Sequential redesign of an antibody Fv against a bacterial GIY-YIG nuclease family protein

The target was a GIY-YIG nuclease family protein from Bacteria, belonging to a group of enzymes best known for cutting DNA. The site posed a mixed chemical problem: greasy and aromatic side chains lay among basic and acidic ones on a largely helical surface, so a binder had to bury the former while pairing the latter. The structures and binding outcomes discussed here all came from a structure prediction model; nothing was measured.

The target sequence was: MSALTFGKRNRYRFMSGGTLEQWKPAGGGAIYAVTYKADAVSRPKNHTVVFFGETPDLSLQAESIRRELQKWWNENGGSNGDLFLHVHEMPGSSQFERISVQKQLISEYDPHGNN

The starting Fv, heavy chain then light chain, was: VH: QVQLQESGPGLVKPSETLSLTCAVSGYSISSGFWLGWIRQPPGKGLEWIGSIDNEGDTDYNPSLKSRVTISVDTSKNQFSLKLSSVTAADTAVYYCAGFNKDYGPLGNWGQGTLVTVSS VL: QSVLTQPPSVSAAPGQKVTISCSGSSSLYILSAVSWYQQLPGTAPKRLIYDDSKRASGIPDRFSGSKSGTSATLGITGLQTGDEADYYCGTNPNLLRSVFGGGTKLEIK

The two are predicted to dock like this:
Amino acid sequence: MSALTFGKRNRYRFMSGGTLEQWKPAGGGAIYAVTYKADAVSRPKNHTVVFFGETPDLSLQAESIRRELQKWWNENGGSNGDLFLHVHEMPGSSQFERISVQKQLISEYDPHGNN
Amino acid sequence: QVQLQESGPGLVKPSETLSLTCAVSGYSISSGFWLGWIRQPPGKGLEWIGSIDNEGDTDYNPSLKSRVTISVDTSKNQFSLKLSSVTAADTAVYYCAGFNKDYGPLGNWGQGTLVTVSS
Amino acid sequence: QSVLTQPPSVSAAPGQKVTISCSGSSSLYILSAVSWYQQLPGTAPKRLIYDDSKRASGIPDRFSGSKSGTSATLGITGLQTGDEADYYCGTNPNLLRSVFGGGTKLEIK
């Protein structure tokens, strides 16, 4: 499946990786979005973003991303299986370029996990 | 090559405002240059004060936010720091450090300037 | 306390190797790319490593960085007396925000 678009000023296409547990990472620099469905019954296609992250190599960080986000989510009252991961690939990007995208998205969505 | 230089008074009286400037040479701020202000009390670690991007958007250390203003003047290629209502606890070496596409996060630091808060 | 935890000090002999750890055990901050800084006595910090493992320009390859789990590690091989300094890890979570570890003093015997 499917892509989500995040961003109001500039729009970025994020490809669905599935649930946090089932996600299969690709290598390279990326921005990733972590979401949950606040109203899966009434609005099953709506995602609420809880974290935007950046990484110079998504495949090297995949296990850490799974573990730390699931841990944080559970500490905030969430359950296993709630979280979804979405990826905007930025191969060859500098950290400045990745953080510039992340900055826009955090300012526009104010995700709880980026506090 | 990019160089950063802090300037300002080295002695500030309690309750007054500490005011510093960071001049950037060898790189245009308007081309995408973000600045962080970091301080270090004598014998202690680094403390981030706040940062500003080339468009004037800021973020501040929550412990200092009520007293800190950081600004940018792209026409002078300079950044500024103001810290109000200073006390002896604000005595530190103050650094500016840059973040841009070519040099990455905090890739260039000024040499620092000591500011002493004393009567 | 600092969000990023480093040992207060490490020591080693000339020619040996040392590692310095940086962990963010209760925070998402360590998921952001990590940089390492050297501060020689009486001088400003200098960046050694960025993007977890890339050396900054002019930094010799005896300095290395890695990140695994909730920890980042700075490695220094072939220790020289000129390596005696304070070492800081840092991240830039949420864009403009810089977060530093508490620093590690490296002593060369």
């Amino acid at each position: 499946m499917s892509a989500l678009t995040f961003g109001k000023r500039n729009r970025y296409r994020f490809m669905s990786g599935g649930t946090l547990e089932q996600w299969k990472p690709a290598g390279g620099g990326a921005i990733y979005a972590v979401t949950y469905k606040a109203d899966a019954v009434s609005r099953p296609k709506n995602h609420t973003v809880v974290f935007f992250g950046e990484t110079p190599d998504l495949s090297l960080q995949a296990e850490s991303i799974r573990r730390e986000l699931q841990k944080w989510w559970n500490e905030n009252g969430g359950s296993n299986g709630d979280l979804f991961l979405h990826v905007h690939e930025m191969p060859g990007s500098s950290q400045f370029e990745r953080i510039s995208v992340q900055k826009q998205l955090i300012s526009e969505y104010d995700p709880h996990g980026n506090n | 090559q990019v160089q950063l230089q802090e300037s300002g008074p080295g002695l500030v009286k309690p309750s007054e405002t500490l005011s510093l400037t960071c001049a950037v040479s060898g790189y245009s701020i308007s081309s995408g240059f973000w600045l962080g202000w970091i301080r270090q009390p004598p014998g202690k670690g680094l403390e981030w004060i706040g940062s500003i991007d080339n468009e004037g958007d800021t973020d501040y250390n929550p412990s200092l936010k009520s007293r800190v203003t950081i600004s940018v003047d792209t026409s002078k290629n300079q950044f500024s720091l103001k810290l109000s209502s200073v006390t002896a606890a604000d005595t530190a070496v103050y650094y500016c450090a840059g973040f841009n596409k070519d040099y990455g996060p905090l890739g260039n630091w000024g040499q620092g300037t000591l500011v002493t808060v004393s009567s | 306390q600092s969000v990023l935890t480093q040992p207060p000090s490490v020591s080693a002999a000339p020619g040996q190797k040392v590692t310095i750890s940086c962990s963010g055990s209760s925070s998402l901050y360590i998921l952001s790319a990590v940089s390492w800084y050297q501060q020689l006595p009486g001088t400003a910090p200098k960046r050694l490593i960025y993007d977890d493992s890339k050396r900054a320009s002019g930094i010799p390859d005896r300095f290395s960085g890695s990140k695994s789990g909730t920890s980042a590690t700075l490695g220094i091989t072939g220790l020289q007396t000129g390596d005696e300094a304070d070492y800081y890890c840092g991240t830039n979570p949420n864009l403009l925000r810089s977060v530093f570890g508490g620093g590690t003093k490296l002593e060369i015997k």

Residues are numbered sequentially along each chain. The prefixes H: and L: mark the binder's heavy and light chains; residues without a prefix belong to the target. In the starting model, H:Trp34 and H:Phe99 covered Phe96 and Ile99, while H:Asp53 and H:Asp57 formed salt bridges with Lys103. On the light chain, L:Leu28 and L:Leu31 filled a patch around Phe51 and Leu69, and L:Asp51 paired with Arg98. Each round below was compared with the parent, the best design up to that point.

1. The binder was changed by H:K101T / L:D51L. H:Lys101, in CDR-H3, had rested against Phe96; L:Asp51, in CDR-L2, had touched Pro56 and formed a salt bridge with Arg98. What followed for binding was, by prediction, a severe impairment, and the parent was kept. H:Thr101 still met Phe96, but L:Leu51 now lay against Gln95, the pose shifted, and H:Trp34 and H:Phe99 both lost Phe96. Loss of the charge pair with Arg98 probably contributed, though the two replacements were not separated.

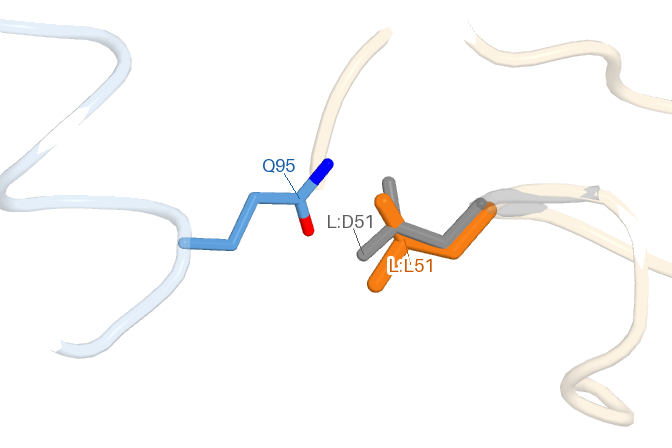
Close-up of L:D51L, with the old side chain in gray, the new one in orange and the target's Gln95 in blue. Only one of the repeated predictions is pictured each time, with dashes for its possible hydrogen bonds; the text counts only contacts that most of the models share.

2. Variant H:F99L altered a CDR-H3 residue that had packed against Phe96 and Ile99. Scored against the target, it showed no appreciable change in predicted affinity, and the parent stayed. H:Leu99 kept Phe96 but gave up Ile99. Leucine is also hydrophobic, which may be why the smaller contact was tolerated.

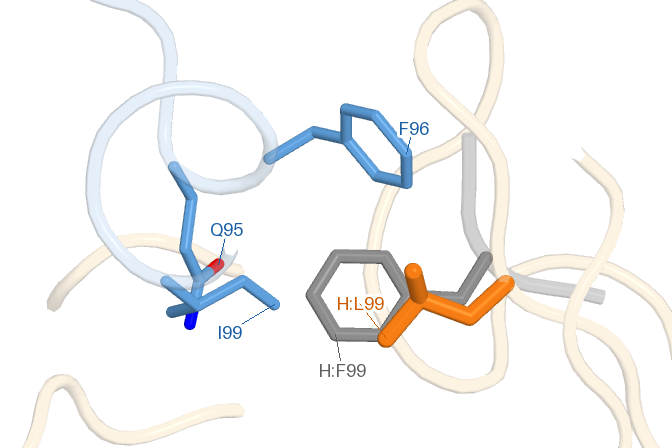
Close-up of H:F99L beside Gln95, Phe96 and Ile99.

3. The next replacements were H:W34Y / L:L95P. H:Trp34, in CDR-H1, had covered Phe96, Ile99, Ser100 and Lys103; L:Leu95, in CDR-L3, had packed on Ile99 and Lys103. Following them, binding to the target was predicted to be essentially unaltered, and the parent was retained. H:Tyr34 kept most of the packing and hydrogen-bonded to Ser100, while L:Pro95 held its contacts and added Gln102. The preserved contacts fit the result, although opposing effects could have cancelled.

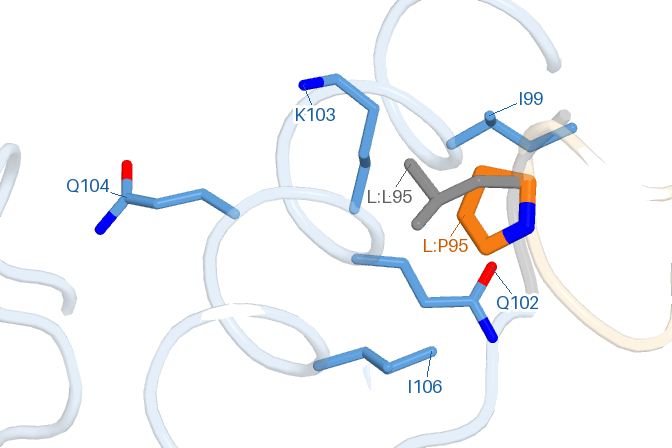
Close-up of L:L95P near Ile99, Gln102, Lys103, Gln104 and Ile106.

4. The binder was changed by H:W34Q / L:L28K / L:N94Y / L:L95E. H:Trp34 and L:Leu95 had the contacts just described. L:Leu28, in CDR-L1, had packed on Phe51, Glu68, Leu69, Trp72 and Gly113, and L:Asn94, in CDR-L3, had touched Ile106 and hydrogen-bonded to Asn114. What followed for predicted binding was a severe impairment; the parent stood. The variant gave no reliable pose, so no new contacts can be described. Three polar or charged side chains in place of hydrophobic ones would be expected to cost burial, but no single replacement can be blamed.

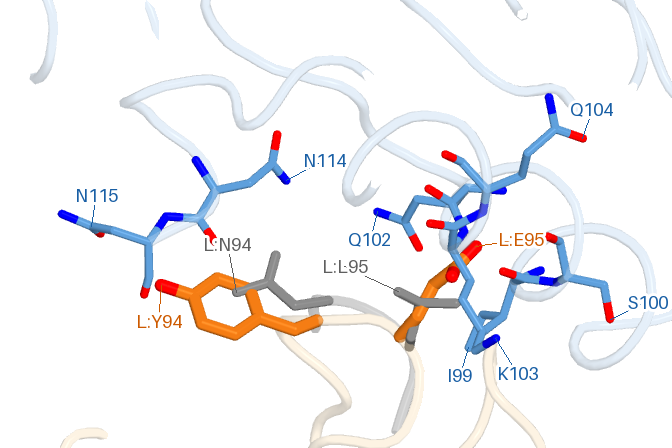
Close-up of L:N94Y and L:L95E, the variant laid onto the earlier design's pose, near Ile99, Lys103 and Asn114.

5. Variant H:W34Y / L:L28I again replaced the tryptophan over Phe96 and its neighbors, together with the leucine set against Phe51, Leu69 and Trp72. Scored against the target, it showed a clear loss in predicted affinity, and the parent was kept. H:Tyr34 packed on Phe96 and hydrogen-bonded to Ser100; L:Ile28 lost Glu68 and Gly113. Since H:Tyr34 had been neutral in round 3 in other company, the poorer fit of the branched isoleucine is the likelier cause, though unproven.

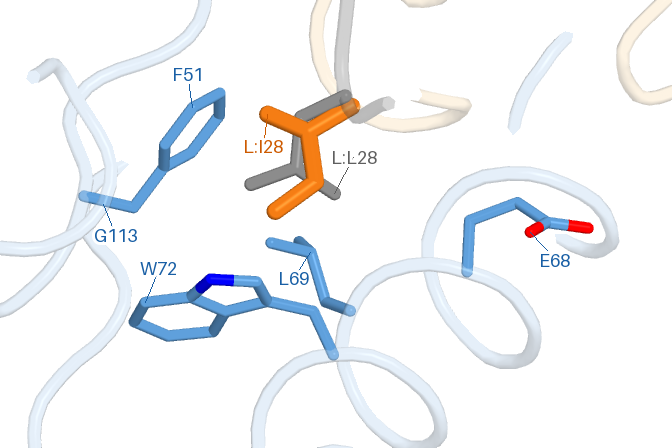
Close-up of L:L28I among Phe51, Glu68, Leu69, Trp72 and Gly113.

6. A single replacement, H:D53E, lengthened the CDR-H2 acid that had formed a salt bridge with Lys103. Following it, binding to the target was predicted to be enhanced, and the variant became the new parent. The contacts do not explain this: H:Glu53 held no steady contact in the model, and L:Asp51 now sat close to Glu54, a pairing of like charges.

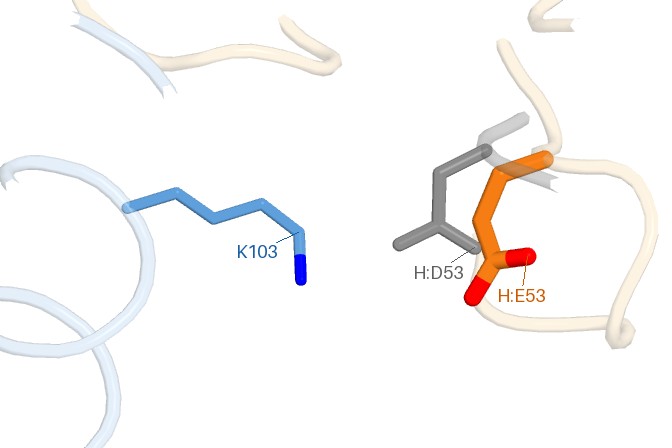
Close-up of H:D53E and the target's Lys103.

7. The binder was changed by H:D57M / L:L28E / L:A33N / L:L95D. H:Asp57, in CDR-H2, had paired with Lys103; L:Leu28 and L:Leu95 had supplied hydrophobic packing; and the backbone of L:Ala33, in CDR-L1, had hydrogen-bonded to Glu54. What followed for binding was a severe predicted impairment, and the parent was kept. No dependable pose emerged. The set removed an acid facing a lysine and put acids where leucines had packed, a plausible but unseparated cause.

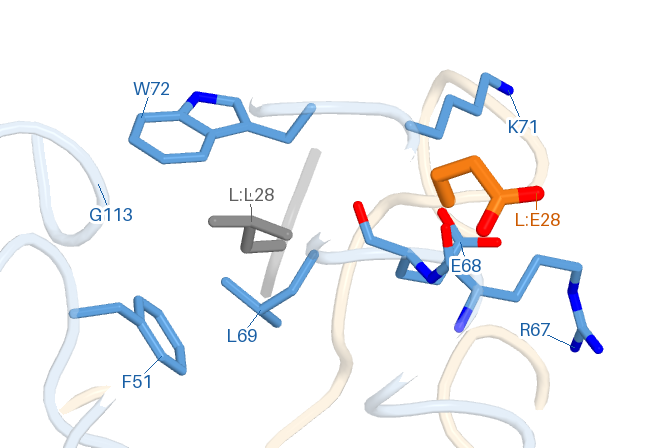
Close-up of L:L28E, the variant laid onto the earlier design's pose, near Phe51, Glu68, Leu69 and Trp72.

8. Variant H:D57N / H:K101R / L:L28R / L:L96F changed the acid paired with Lys103, the lysine resting on Phe96, the leucine in the Phe51 patch, and a CDR-L3 leucine that had packed on Lys103. Scored against the target, it showed a large loss in predicted affinity, and the parent remained. Again the pose could not be trusted. The lost charge at H:57 and the gained charge at L:28 are both reasonable suspects.

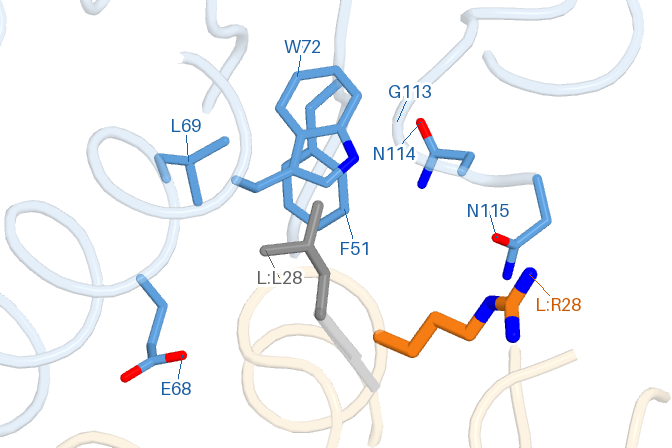
Close-up of L:L28R, the variant laid onto the earlier design's pose, near Phe51, Glu68, Leu69 and Trp72.

9. The replacements were H:F99Y / L:A33L / L:Y50W / L:N94W. In the parent, H:Phe99 packed on Phe96, the backbone of L:Ala33 hydrogen-bonded to Glu54, L:Tyr50 (framework) grazed Gln95, and L:Asn94 grazed Gln102 and Ile106. Following this set, binding to the target was predicted to be sharply reduced, and the parent was unchanged. The interface was not modelled with confidence. Added bulk at three light-chain positions may have crowded the site, but the contributions cannot be divided.

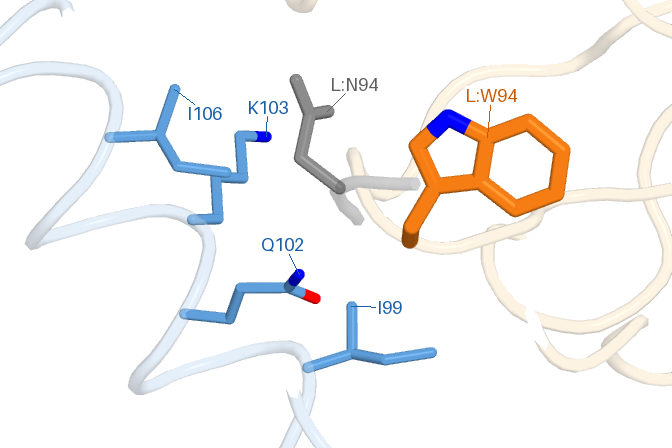
Close-up of L:N94W near Ile99, Gln102, Lys103 and Ile106.

10. The binder was changed by H:W34F / H:Y103G. H:Trp34 packed on Phe96 in this parent; H:Tyr103, in CDR-H3, had no steady contact. What followed for predicted binding was an enhancement, and the pair was carried forward. H:Phe34 itself made no steady contact, and H:Gly103 only brushed Phe96, but H:Glu53 and H:Asp57 now packed on Lys103, and H:Pro105 moved from Gln95 to Ile99. Smaller side chains may have let the loops settle closer; which replacement mattered is unknown.

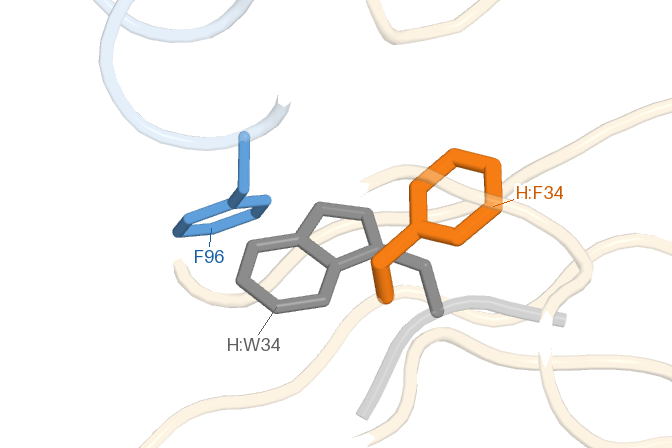
Close-up of H:W34F and the target's Phe96.

11. Variant H:E55Y / L:Y29S / L:A33N / L:D51I replaced four residues. H:Glu55, in CDR-H2, formed a salt bridge with Arg9; L:Tyr29, in CDR-L1, grazed Asn115; L:Ala33 touched Gln95 and hydrogen-bonded to Glu54 through its backbone; and L:Asp51 paired with Arg98 despite lying near Glu54. Scored against the target, the variant showed a large loss in predicted affinity, and the parent was kept. It yielded no convincing pose. Removing two acids that faced arginines is the simplest explanation, but not an isolated one.

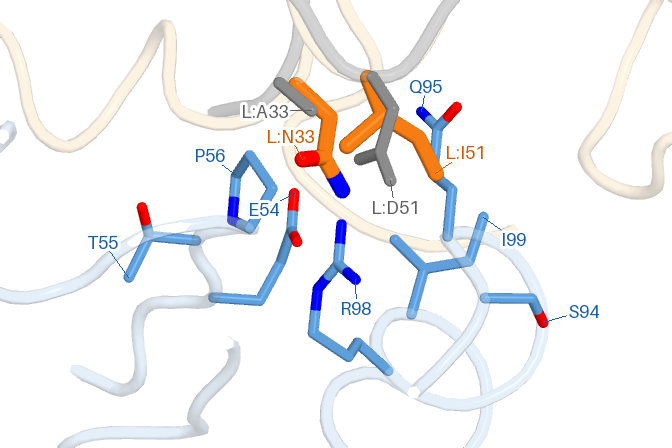
Close-up of L:D51I and L:A33N, the variant laid onto the earlier design's pose, near Glu54, Pro56, Gln95 and Arg98.

12. The next replacements, L:L31F / L:S35Y, both lay in CDR-L1. L:Leu31 packed on Ser64, Ile65 and Glu68, with a backbone hydrogen bond to Gln61; L:Ser35 grazed Gln95. Following them, binding to the target was predicted to be severely reduced, and the parent stayed. L:Phe31 actually gained Phe51 and Leu69, and L:Tyr35 still only grazed Gln95, while L:Leu28 lost Glu68 and L:Asp51 lost Gln95. More packing at one residue therefore did not ensure a better prediction; the added bulk may have disturbed its neighbors.

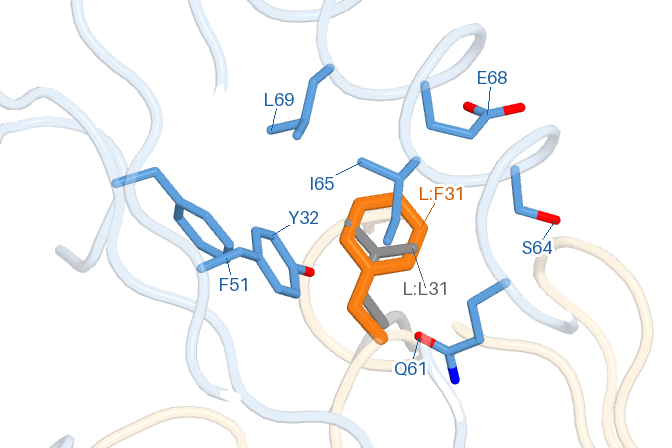
Close-up of L:L31F among Phe51, Gln61, Ser64, Ile65, Glu68 and Leu69.

13. The binder was changed by H:D59Y, at a CDR-H2 residue with no steady contact. What followed for binding was a plain predicted impairment, and the parent was retained. H:Tyr59 merely brushed Lys103, while the backbone hydrogen bond from L:Leu31 to Gln61 disappeared. Losing a negative charge in the neighborhood of a lysine may have mattered, even without direct contact.

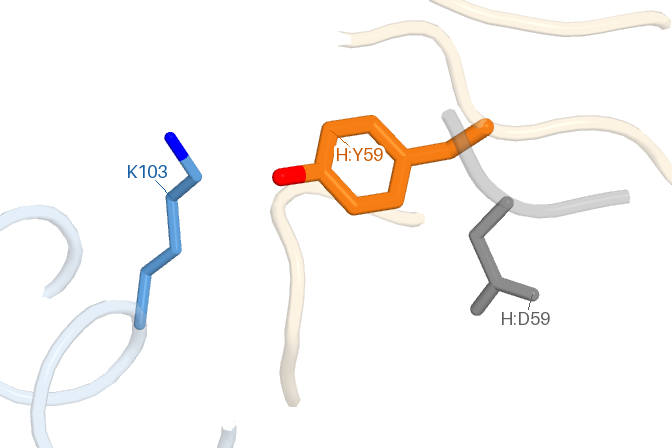
Close-up of H:D59Y and the target's Lys103.

14. Variant L:S35D exchanged the small CDR-L1 serine that grazed Gln95 for an acid. Scored against the target, it showed a clear loss in predicted affinity, and the parent stood. L:Asp35 touched Gln95 just as lightly, so the contacts say little. Together with the tyrosine of round 12, the result suggests that side chains larger than serine are poorly accommodated here.

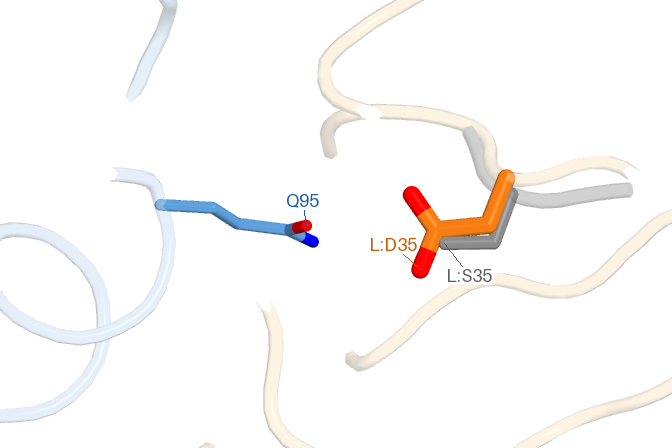
Close-up of L:S35D and the target's Gln95.

15. The replacement H:E53D shortened the CDR-H2 acid, which in this parent packed on Lys103 and formed a salt bridge with it. Following it, binding to the target was predicted to be about unaltered, and the parent was kept. H:Asp53 retained the salt bridge, which probably explains the tolerance. The advantage of glutamate in round 6 thus seemed to depend on the surrounding design.

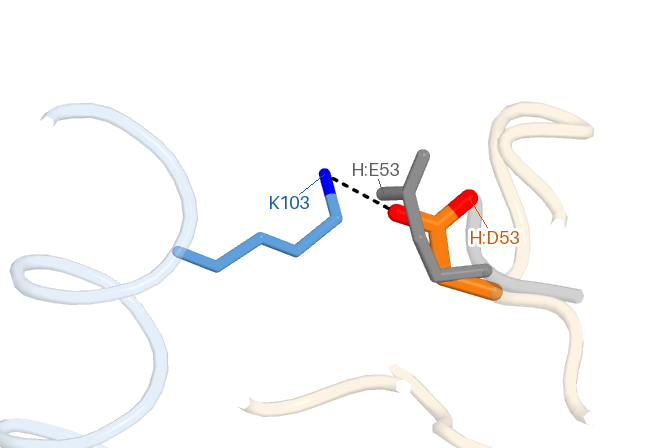
Close-up of H:E53D and the target's Lys103.

16. The binder was changed by H:E53D / H:N54D / H:P105R / L:N94G. H:Glu53 paired with Lys103, H:Asn54 had no steady contact, H:Pro105 packed on Ile99, and L:Asn94 grazed Gln102 and Ile106. What followed for predicted binding was a severe impairment, and the parent remained. H:Asp53 kept its salt bridge, H:Asp54 still made no steady contact, L:Gly94 grazed the same residues, and the backbone of H:Arg105 hydrogen-bonded to Gln95. L:Ala33 lost its hydrogen bond to Glu54. An added positive charge on a site that already holds Lys103 and Arg98 may have been unfavorable, but the set does not isolate it.

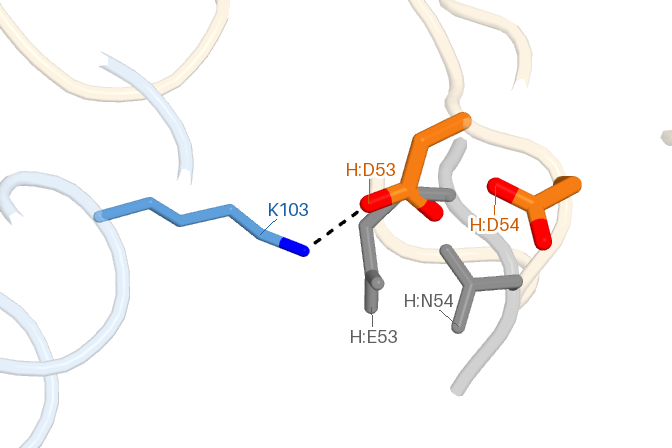
Close-up of H:E53D and H:N54D near the target's Lys103.

17. Variant H:F33I / H:E53D / H:P105F / L:N94G shared two replacements with the previous round. H:Phe33, in CDR-H1, had no steady contact; the other three residues were as just described. Scored against the target, it showed a gain in predicted affinity and became the new parent. H:Ile33 brushed Phe96, H:Asp53 kept Lys103, and the backbone of H:Phe105 hydrogen-bonded to Gln95. H:Phe34 now packed on Ile99 and Ser100, and H:Phe99 on Ile99. L:Ala33 again lost Glu54, so that loss alone cannot account for round 16. Richer aromatic packing on Ile99 may have helped, but credit belongs to the set.

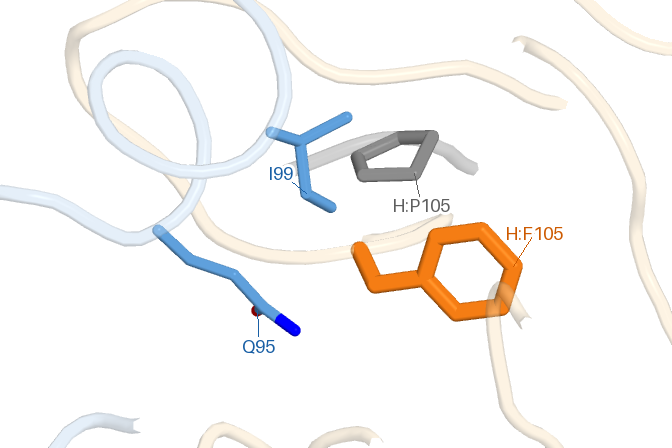
Close-up of H:P105F near Gln95 and Ile99.

The variant from round 17 was the best overall, with predicted binding far better than that of the starting Fv. It differed from the start by H:F33I, H:W34F, H:Y103G, H:P105F and L:N94G; H:53 had returned to aspartate. Its sequence was: VH: QVQLQESGPGLVKPSETLSLTCAVSGYSISSGIFLGWIRQPPGKGLEWIGSIDNEGDTDYNPSLKSRVTISVDTSKNQFSLKLSSVTAADTAVYYCAGFNKDGGFLGNWGQGTLVTVSS VL: QSVLTQPPSVSAAPGQKVTISCSGSSSLYILSAVSWYQQLPGTAPKRLIYDDSKRASGIPDRFSGSKSGTSATLGITGLQTGDEADYYCGTNPGLLRSVFGGGTKLEIK

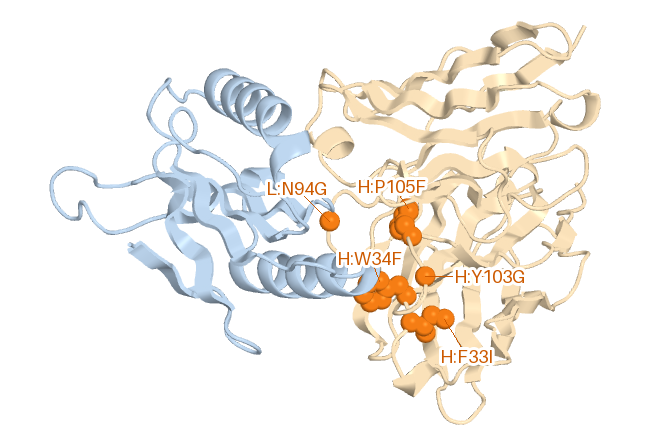
The whole final complex, with the target in pale blue, the binder in pale orange and the side chains that differ from the start shown as orange spheres.

Taken together, the predictions favor a binder that matches the two characters of this surface. Over Phe96 and Ile99, they favor an aromatic residue at H:34 and a hydrophobic one at H:99, where leucine served about as well as phenylalanine. Around Lys103, an acid at H:53 is favored, with either length workable; acids at H:57 and H:59 also appear worth keeping, the latter on the evidence of a single replacement. Acids at H:55, facing Arg9, and L:51, facing Arg98, were lost only in sets that fared badly, so their importance is likely rather than shown.

On the light chain, leucine at L:28 suits the pocket formed by Phe51, Leu69 and Trp72: isoleucine and all three charged substitutes appeared only in poorer variants, always in company. Leucine at L:31 is similarly supported, with the same reservation. L:95 seems to accept leucine or proline, whereas acids there occurred only in failing sets. L:35 should stay small, and glycine is compatible with a good prediction at L:94, where tyrosine and tryptophan came only with large losses. At H:105, phenylalanine belonged to an improved set and arginine to a failed one. The main things to avoid are charges buried against the greasy patches, loss of acids facing Lys103, Arg9 or Arg98, and extra bulk in the tight parts of the light-chain loops.